The target is the bacterial large ribosomal subunit protein bL21: MYAVVVTGGKQYKVTEGDVLFVEKLDAEVDAAIELDNVLAISKDNGEFVVGKPVVEGAKVTAKVLKQGKAKKVVVFKYKPKKHYRKKQGHRQPYTKIQIEKINA

The starting binder is a nanobody of 119 residues: EVQLLESGGGLVQPGGSLRLSCAASGRSIELMTLAWFRQAPGKERELVSEIIKSGKTKYADSVKGRFTISRDNSKNTLYLQMNSLKPEDTAVYYCNARRIRLGGTDDYWGQGTLVTVSS

Predicted complex (target, then binder):
């Protein structure tokens, strides 16, 4: 079973157990998260439910696994007879979540 | 839409106990992060205790060992058992429910219930 969800203007195919890295959420570790913009669900019995535009009553739940920060890479433009260098340093906050359940 | 209604506040002597209730309607609170806040006169609202879906709790240092947060999802209700009350616990207590979604958080608040701890 998988669901197609939209967040931040992008679509994601998710299944139970999937781990996602999302923008920082203000939530405790183990807190429940909802992904309630469900566009479609593919069921294990072969049934495919498509929303108009969302599947009514459907929800995808996740839990918070970790709050963390990721690397950010800065690249300067190359110029003739000069070297450029990559600059690493700034970290972006993120929340690691795990999909727990897909309900239709 | 979630509506929250607190009850159980009142006047109590130091050392006494009260149990606050917060009845929710409109939506199940099962997936929500639930909390009690309080605001004493002339002070900012502060977190008292929080409980998440798993049952994991946290408490402000000033209430640890005296207050117990709990929830009953079948009654759609949040509780706060307050024991060994002190004058500094005097405040309006607010129920809070947070529906955390990937694209945002919905916060719901009750109107509050007054707790006065006085001789």
């Amino acid at each position: 079973m998988y669901a197609v969800v939209v967040t931040g203007g992008k679509q994601y195919k998710v299944t139970e157990g999937d781990v996602l890295f999302v923008e920082k959420l203000d939530a405790e570790v183990d807190a429940a998260i909802e992904l309630d913009n469900v566009l479609a669900i593919s069921k294990d019995n072969g049934e495919f439910v498509v929303g108009k535009p969302v599947v009514e009553g459907a929800k995808v739940t996740a839990k918070v696994l970790k709050q963390g920060k990721a690397k950010k890479v800065v690249v300067f433009k190359y110029k003739p007879k000069k070297h450029y260098r990559k600059k690493q340093g700034h970290r972006q906050p993120y929340t690691k979540i795990q999909i727990e359940k897909i309900n239709a | 839409e979630v509506q929250l209604l607190e009850s159980g506040g009142g006047l109590v002597q130091p050392g006494g106990s009260l149990r606050l209730s917060c009845a929710a309607s409109g939506r199940s609170i099962e997936l929500m992060t639930l909390a009690w806040f309080r605001q004493a006169p002339g002070k900012e609202r502060e977190l008292v205790s929080e409980i998440i879906k798993s049952g994991k709790t946290k408490y402000a240092d000033s209430v640890k060992g005296r207050f117990t947060i709990s929830r009953d999802n079948s009654k759609n209700t949040l509780y706060l058992q307050m024991n060994s009350l002190k004058p500094e616990d005097t405040a309006v207590y607010y129920c809070n429910a947070r529906r955390i979604r990937l694209g945002g958080t919905d916060d719901y608040w009750g109107q509050g219930t007054l707790v006065t701890v006085s001789s």

The site runs mainly from target Leu25 to Asn37, a stretch of loop and strand where the acidic Asp26, Glu28, Asp30, Glu34 and Asp36 mingle with small alanines and hydrophobic side chains. Neighbouring strands add Thr7, Thr61, Lys63 and Glu100. The binder approaches with CDR1 (around position 31), CDR2 (the 50s) and CDR3 (around 100). Numbering is sequential along each chain and follows no antibody scheme.

All structures and binding changes here are computed, not measured in the lab. Each round makes swaps in the binder and compares the result with the working design, the best one so far.

Round 1. Would Arg98Trp with Leu102Tyr be a gain or a loss for binding?

Prediction: A large loss. Arg98 had formed a salt bridge with target Asp26, while Leu102 lay against target Thr7, Val22 and Leu35. The variant cannot be placed reliably, so its contacts are unknown. Lost charge pairing or crowding by the rings could be responsible.

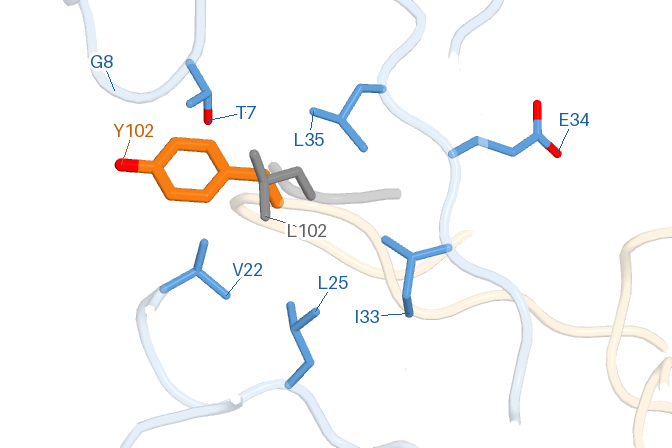
Leu102Tyr laid onto the earlier pose near target Thr7, Val22 and Leu35, with the old side chain gray, the new one orange and target residues blue. Dashes in these pictures mark polar contacts in a single prediction; only those that persist from model to model count as bonds in the text.

Round 2. Does Thr33Ser help or harm binding?

Prediction: Neither, really. Both side chains only graze target Ala31, so threonine's extra methyl group appears to contribute little.

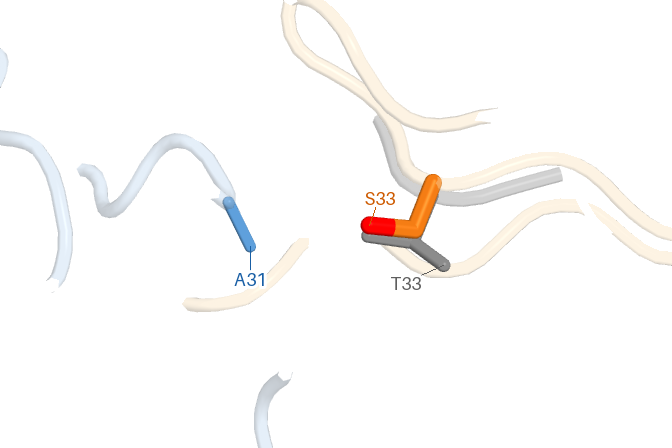
Thr33Ser beside target Ala31.

Round 3. A quick check on Glu50Gln with Lys58Glu: gain, loss or wash?

Prediction: Loss. In CDR2, Gln50 replaces a like-charge encounter with target Glu28 by a hydrogen bond. However, Lys58 had formed a salt bridge with that same glutamate, and Glu58 now faces it with negative charge. The reversal probably outweighs the relief.

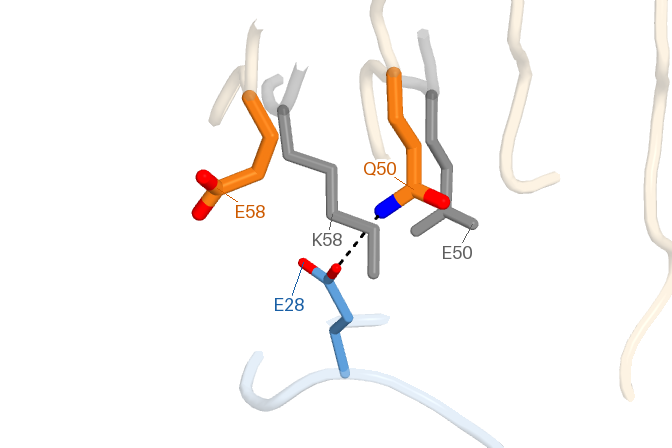
Lys58Glu and Glu50Gln around target Glu28.

Round 4. Is the Ile100Phe, Gly103Ser variant a stronger or weaker binder than the working design?

Prediction: Stronger, and both swaps carry forward. Phe100 keeps isoleucine's backbone hydrogen bond to target Glu34 and its packing on target Ala27 and Ile33, and also reaches target Asp26. Gly103 merely brushed target Thr7, whereas Ser103 hydrogen-bonds to target Asp36. A broader packing surface and a hydroxyl suited to a carboxylate may both help, even though binder Arg98 loses its salt bridge to target Asp26.

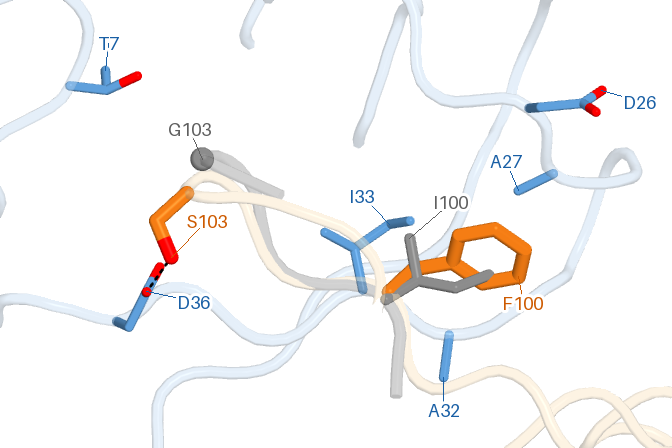
Ile100Phe and Gly103Ser with target Asp26, Ala27, Ile33 and Asp36.

Round 5. Would Lys53Tyr be a gain or a loss?

Prediction: A gain, and it joins the working design. Lys53 rested on target Ala32. Tyrosine covers target Ala31 as well, taking over from binder Ile52, and hydrogen-bonds to target Glu100. The likely advantage is a flat ring that can lie over small alanines while its hydroxyl meets an acid.

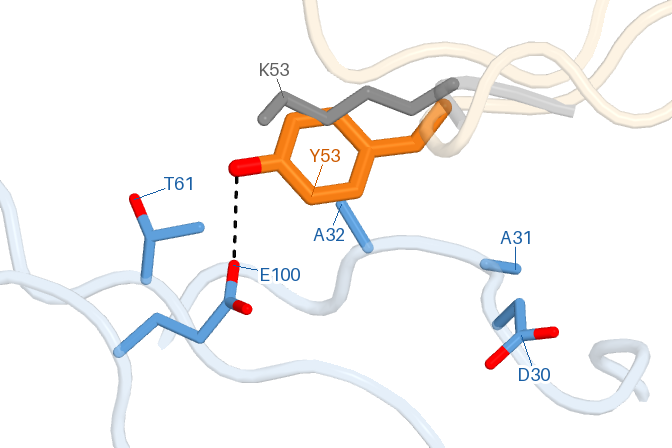
Lys53Tyr with target Ala31, Ala32 and Glu100.

Round 6. Does Gly55Asp help or harm?

Prediction: Neither. This CDR2 position makes no lasting contact with either residue, so the added charge presumably stays clear of the target's acids.

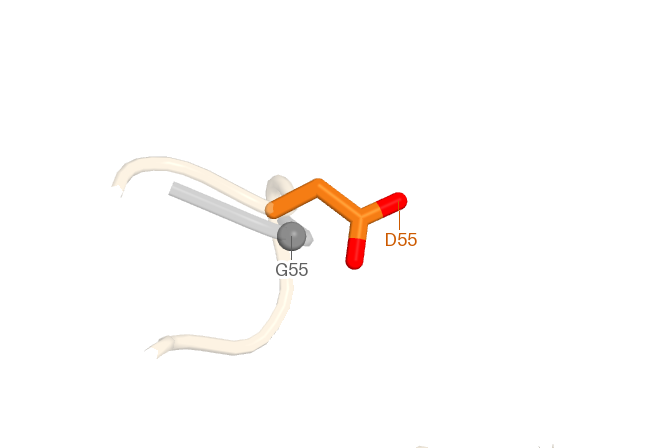
Gly55Asp, with no target residue close enough to draw.

Round 7. Ser54Lys: gain, loss or wash?

Prediction: Wash. Ser54 sat against target Asp30. Lysine leaves it and just skims target Glu100 without forming a salt bridge, while binder Phe100 picks up target Ala31. Positive charge near an acid seems insufficient by itself.

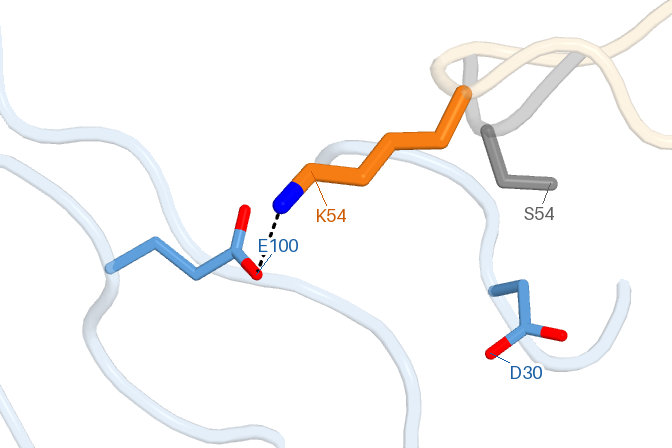
Ser54Lys near target Asp30 and Glu100.

Round 8. Is a variant with Leu31Glu, Glu50Ser, Tyr53Arg and Arg101Lys stronger or weaker?

Prediction: Weaker. Glu31 gives up leucine's packing on target Ala32, Glu34 and Thr61, and Ser50 sheds a like charge but hardly reaches target Glu28. Arg53 gains a salt bridge to target Glu100 and a hydrogen bond to the target's Asp30 backbone, yet uncovers target Ala31. Lys101 lacks arginine's salt bridge to target Asp36. The lost packing and pairing may outweigh the gains, but no single swap can be blamed.

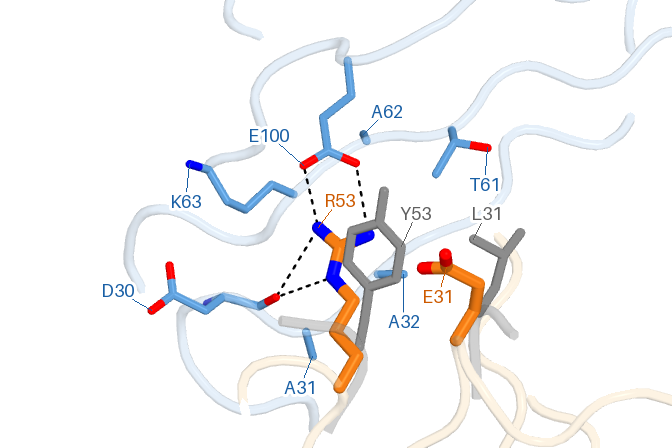
Tyr53Arg and Leu31Glu near target Asp30, Ala31, Ala32, Thr61 and Glu100.

Round 9. Would Glu30Ser with Thr33Ser be a gain or a loss?

Prediction: Neither one. Binder position 30 stays off the target before and after, and position 33 still only grazes target Ala31. Both seem peripheral in this pose.

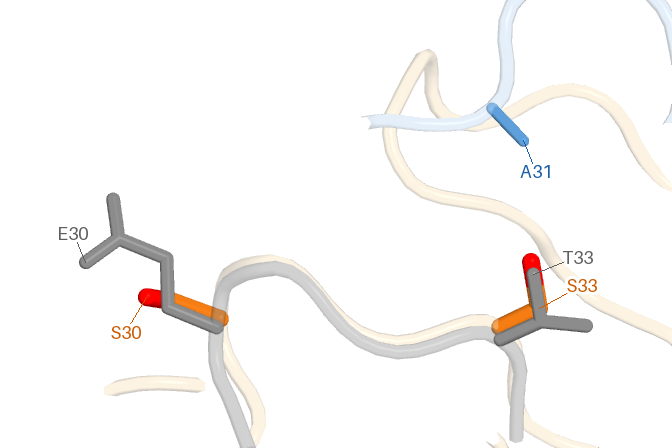
Thr33Ser and Glu30Ser, with target Ala31.

Round 10. Does Tyr53Arg with Arg99Leu help or harm?

Prediction: Harms. Arg53 again bridges to target Glu100 while giving up target Ala31. Leu99 cannot keep arginine's salt bridge to target Glu34. Binder Arg27 and Arg101 pair with that glutamate instead, but Arg101 loses its bridge to target Asp36 and binder Leu102 loses its backbone bond to target Glu34. New salt bridges apparently fail to repay the disruption.

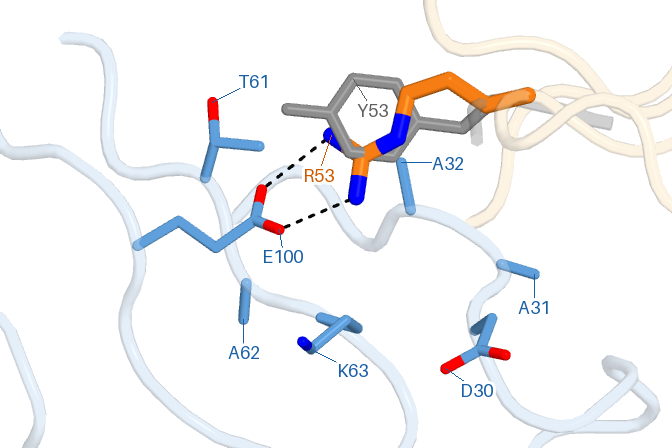
Tyr53Arg near target Ala31, Ala32 and Glu100.

Round 11. A quick check on Ser54Asn: gain, loss or wash?

Prediction: Loss. Asparagine loosens serine's contact with target Asp30. Lysine gave up that contact with no predicted penalty, however, so the contacts do not explain this result.

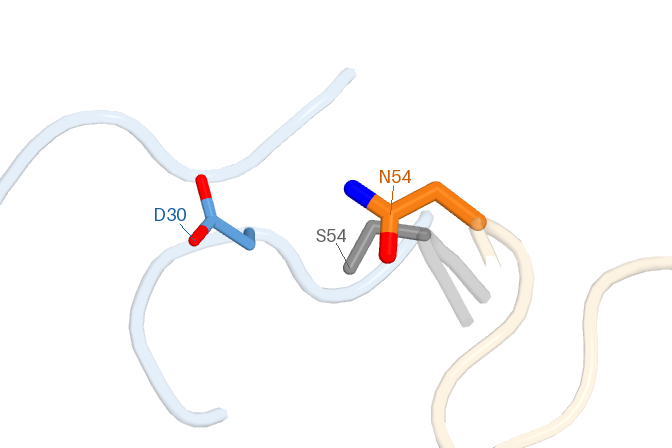
Ser54Asn beside target Asp30.

Round 12. Is a variant with Leu31Phe, Ile52Ser, Arg99Lys and Phe100Leu stronger or weaker?

Prediction: Much weaker. Phe31 trades target Glu34 for target Glu100 and Lys101. Ser52 nearly loses isoleucine's contact with target Asp30, Lys99 drops the salt bridge to target Glu34, and Leu100 no longer reaches target Asp26. Binder Tyr53 also loses its hydrogen bond. Shrinking side chains across CDR2 and CDR3 plausibly loosens the whole fit.

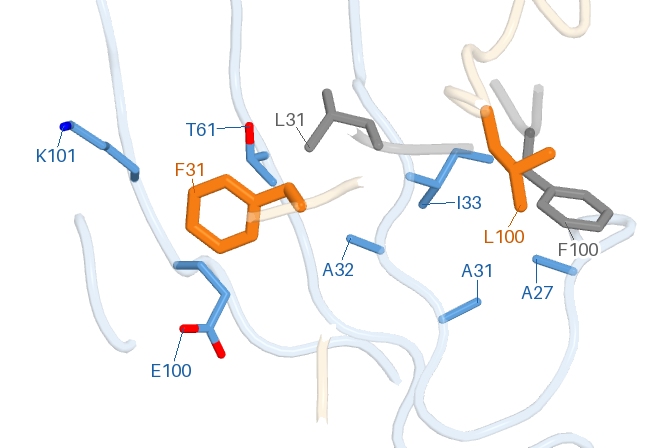
Phe100Leu and Leu31Phe among target Ala27, Ala32, Ile33, Thr61, Glu100 and Lys101.

Round 13. Would Thr33Ser, Ser54Gln, Gly55Asp and Leu102Val together be a gain or a loss?

Prediction: A gain, and all four carry forward. Ser33 now hydrogen-bonds to target Glu28, Gln54 exchanges target Asp30 for a hydrogen bond to target Lys63, and Asp55 remains out of contact. Val102 keeps target Thr7, Leu35 and the backbone bond to Glu34, while trading target Val22 and Ile33 for Leu25.

Thr33Ser and Gly55Asp were each neutral alone. That points toward glutamine's reach or valine's compact, strand-friendly shape, though neither is tested in isolation.

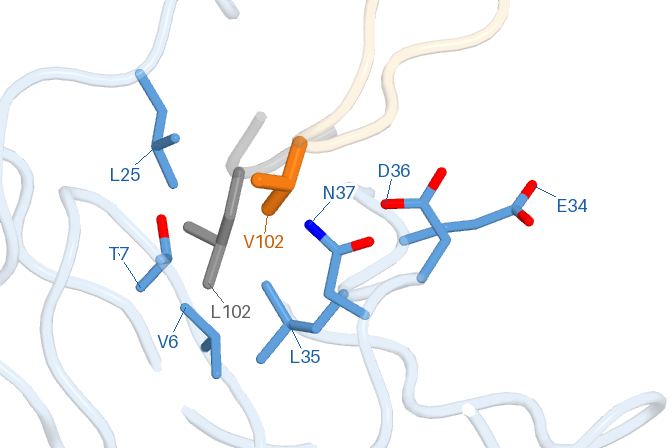
Leu102Val among target Thr7, Leu25, Glu34 and Leu35.

Round 14. Does Leu31Tyr help or harm?

Prediction: Neither, really. Tyrosine lies on target Ala32 and Thr61 as leucine did, suggesting room for a ring but no reward. Binder Ser33 loses its hydrogen bond to target Glu28 without evident cost.

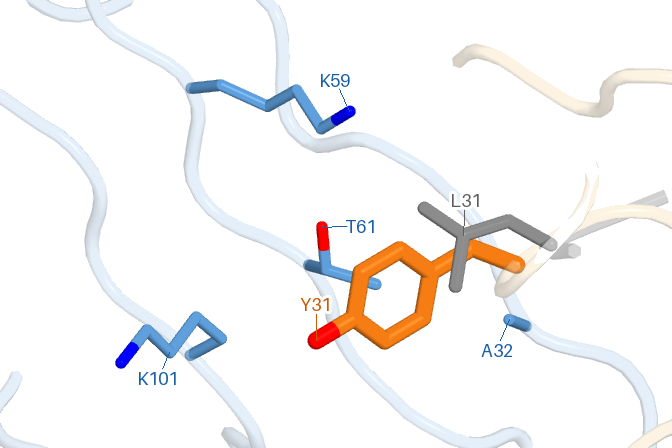
Leu31Tyr near target Ala32 and Thr61.

Round 15. Gln54Arg, Arg98Lys, Arg101Ser and Ser103Ala: gain, loss or wash?

Prediction: Loss. Arg54 exchanges the bond to target Lys63 for a salt bridge to target Glu100. Arg98 had come to pair with target Glu28, which Lys98 fails to do. At target Asp36, Ser101 offers a hydrogen bond in place of a salt bridge, and Ala103 loses serine's hydrogen bonding. A weakened CDR3 hold on these acids is a likely cause.

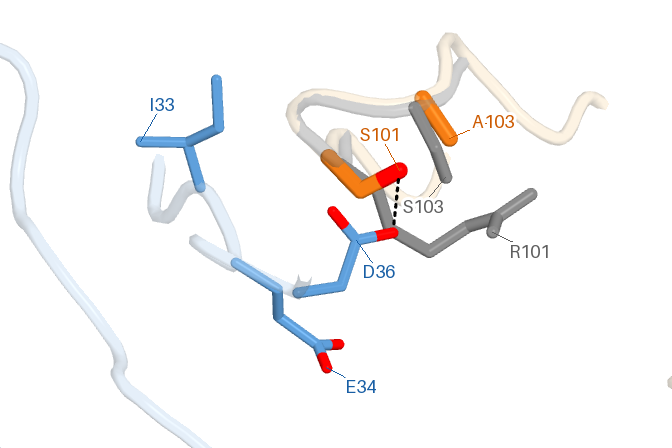
Arg101Ser and Ser103Ala near target Glu34 and Asp36.

Round 16. Is the Leu31Phe variant stronger or weaker than the working design?

Prediction: About on par. Phenylalanine keeps target Ala32 and Thr61 and adds target Lys101, while binder Ser33 and Phe100 let go of target Glu28 and Asp26, respectively. This tolerance suggests that the large predicted loss in round 12 involved the other swaps.

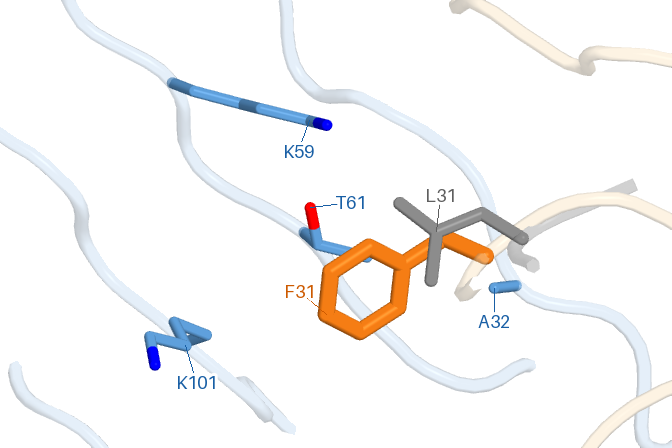
Leu31Phe near target Ala32, Thr61 and Lys101.

Round 17. Would Phe100Tyr be a gain or a loss?

Prediction: Neither one. The ring retains target Asp26, Ala27, Ala31 and Ile33 and adds a hydrogen bond to target Glu28. That bond may merely replace one the hydroxyl would make with water.

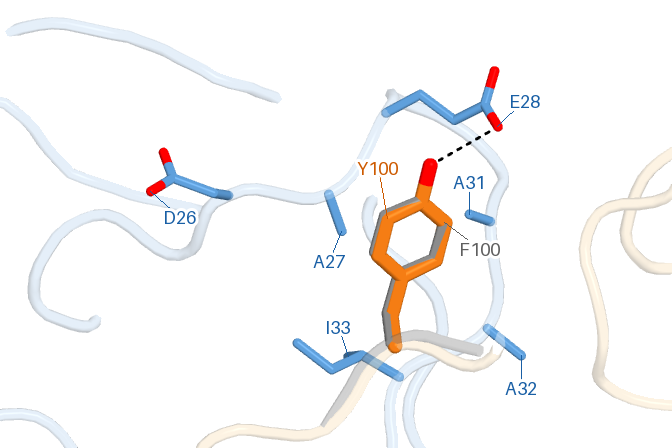
Phe100Tyr among target Asp26, Ala27, Glu28, Ala31 and Ile33.

Round 18. Does Ser33Tyr with Gln54Tyr help or harm?

Prediction: Harms, badly. The hydrogen bonds to target Glu28 and Lys63 vanish, and neither ring settles on the target. Binder Leu31 also slips off target Ala32. Since Ser33's bond was dispensable earlier, the loss of Gln54's bond or poorly accommodated bulk seems the likelier cause.

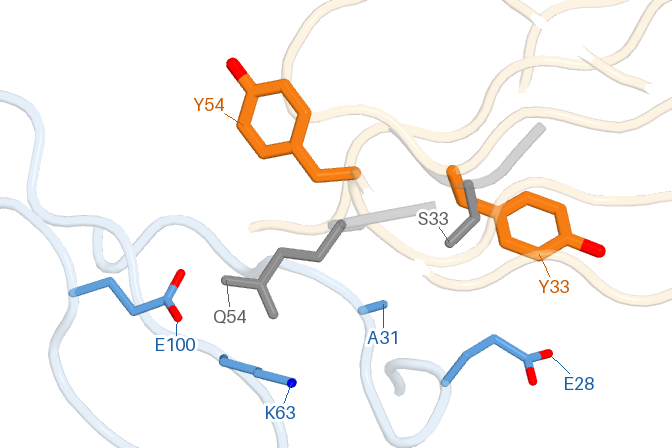
Gln54Tyr and Ser33Tyr near target Glu28, Ala31, Lys63 and Glu100.

Round 19. A quick check on Arg99Lys with Ser103Gly: gain, loss or wash?

Prediction: Loss. Lys99 keeps the salt bridge to target Glu34 but brings positive charge near target Lys59. Gly103 gives up serine's hydrogen bonding to target Asp36. Either change could account for the decline.

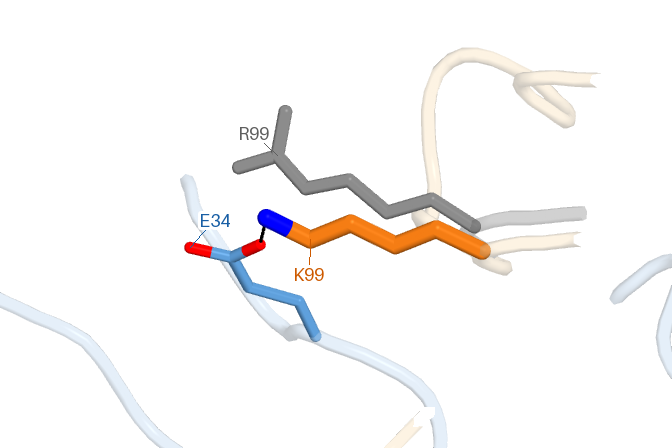
Arg99Lys beside target Glu34.

The best design comes from round 13. It carries Thr33Ser, Lys53Tyr, Ser54Gln, Gly55Asp, Ile100Phe, Leu102Val and Gly103Ser, has a confidently modelled interface, and is predicted to bind far better than the start.

Its sequence is: EVQLLESGGGLVQPGGSLRLSCAASGRSIELMSLAWFRQAPGKERELVSEIIYQDKTKYADSVKGRFTISRDNSKNTLYLQMNSLKPEDTAVYYCNARRFRVSGTDDYWGQGTLVTVSS

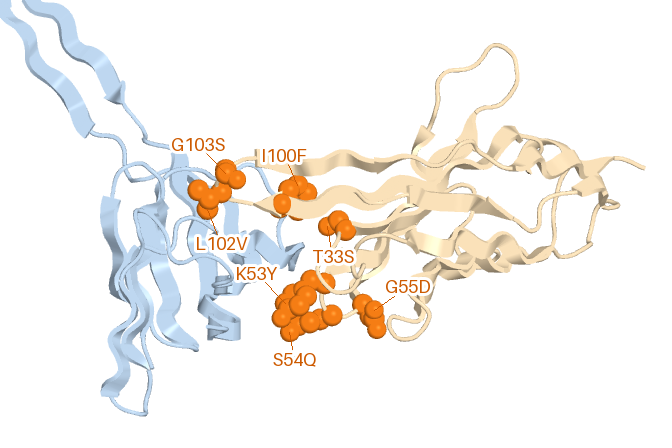
The whole final complex, with the target pale blue, the binder pale orange and side chains that differ from the start as orange spheres.

For this target, the predictions favor a CDR3 that hydrogen-bonds through its backbone to target Glu34 from binder positions 100 and 102. Position 100 suits phenylalanine or tyrosine over target Ala27 and Ile33, and position 102 suits valine or leucine against target Thr7 and Leu35. Around them, the best design uses Arg98, Arg99 and Arg101 to pair with target Glu28, Glu34 and Asp36, and Ser103 to hydrogen-bond to that aspartate.

In CDR2, the clearest predicted gain is Tyr53, covering target Ala31 and Ala32 and bonding to target Glu100. Binder Ile52 against target Asp30, Gln54 toward target Lys63 and Lys58 toward target Glu28 complete the favored arrangement. Binder position 31 accepts leucine or an aromatic ring, while positions 30 and 55 tolerate the swaps tried.

The predictions discourage asparagine at binder position 54. With less certainty, because the swaps came in groups, they also discourage acids at 31 and 58, arginine at 53, replacing the CDR3 arginines or Ser103, and large rings at 33, 54, 98 and 102. Overall, they favor covering the target's small nonpolar patches while keeping its acids paired, and an extra salt bridge or hydrogen bond does not by itself signal a better design.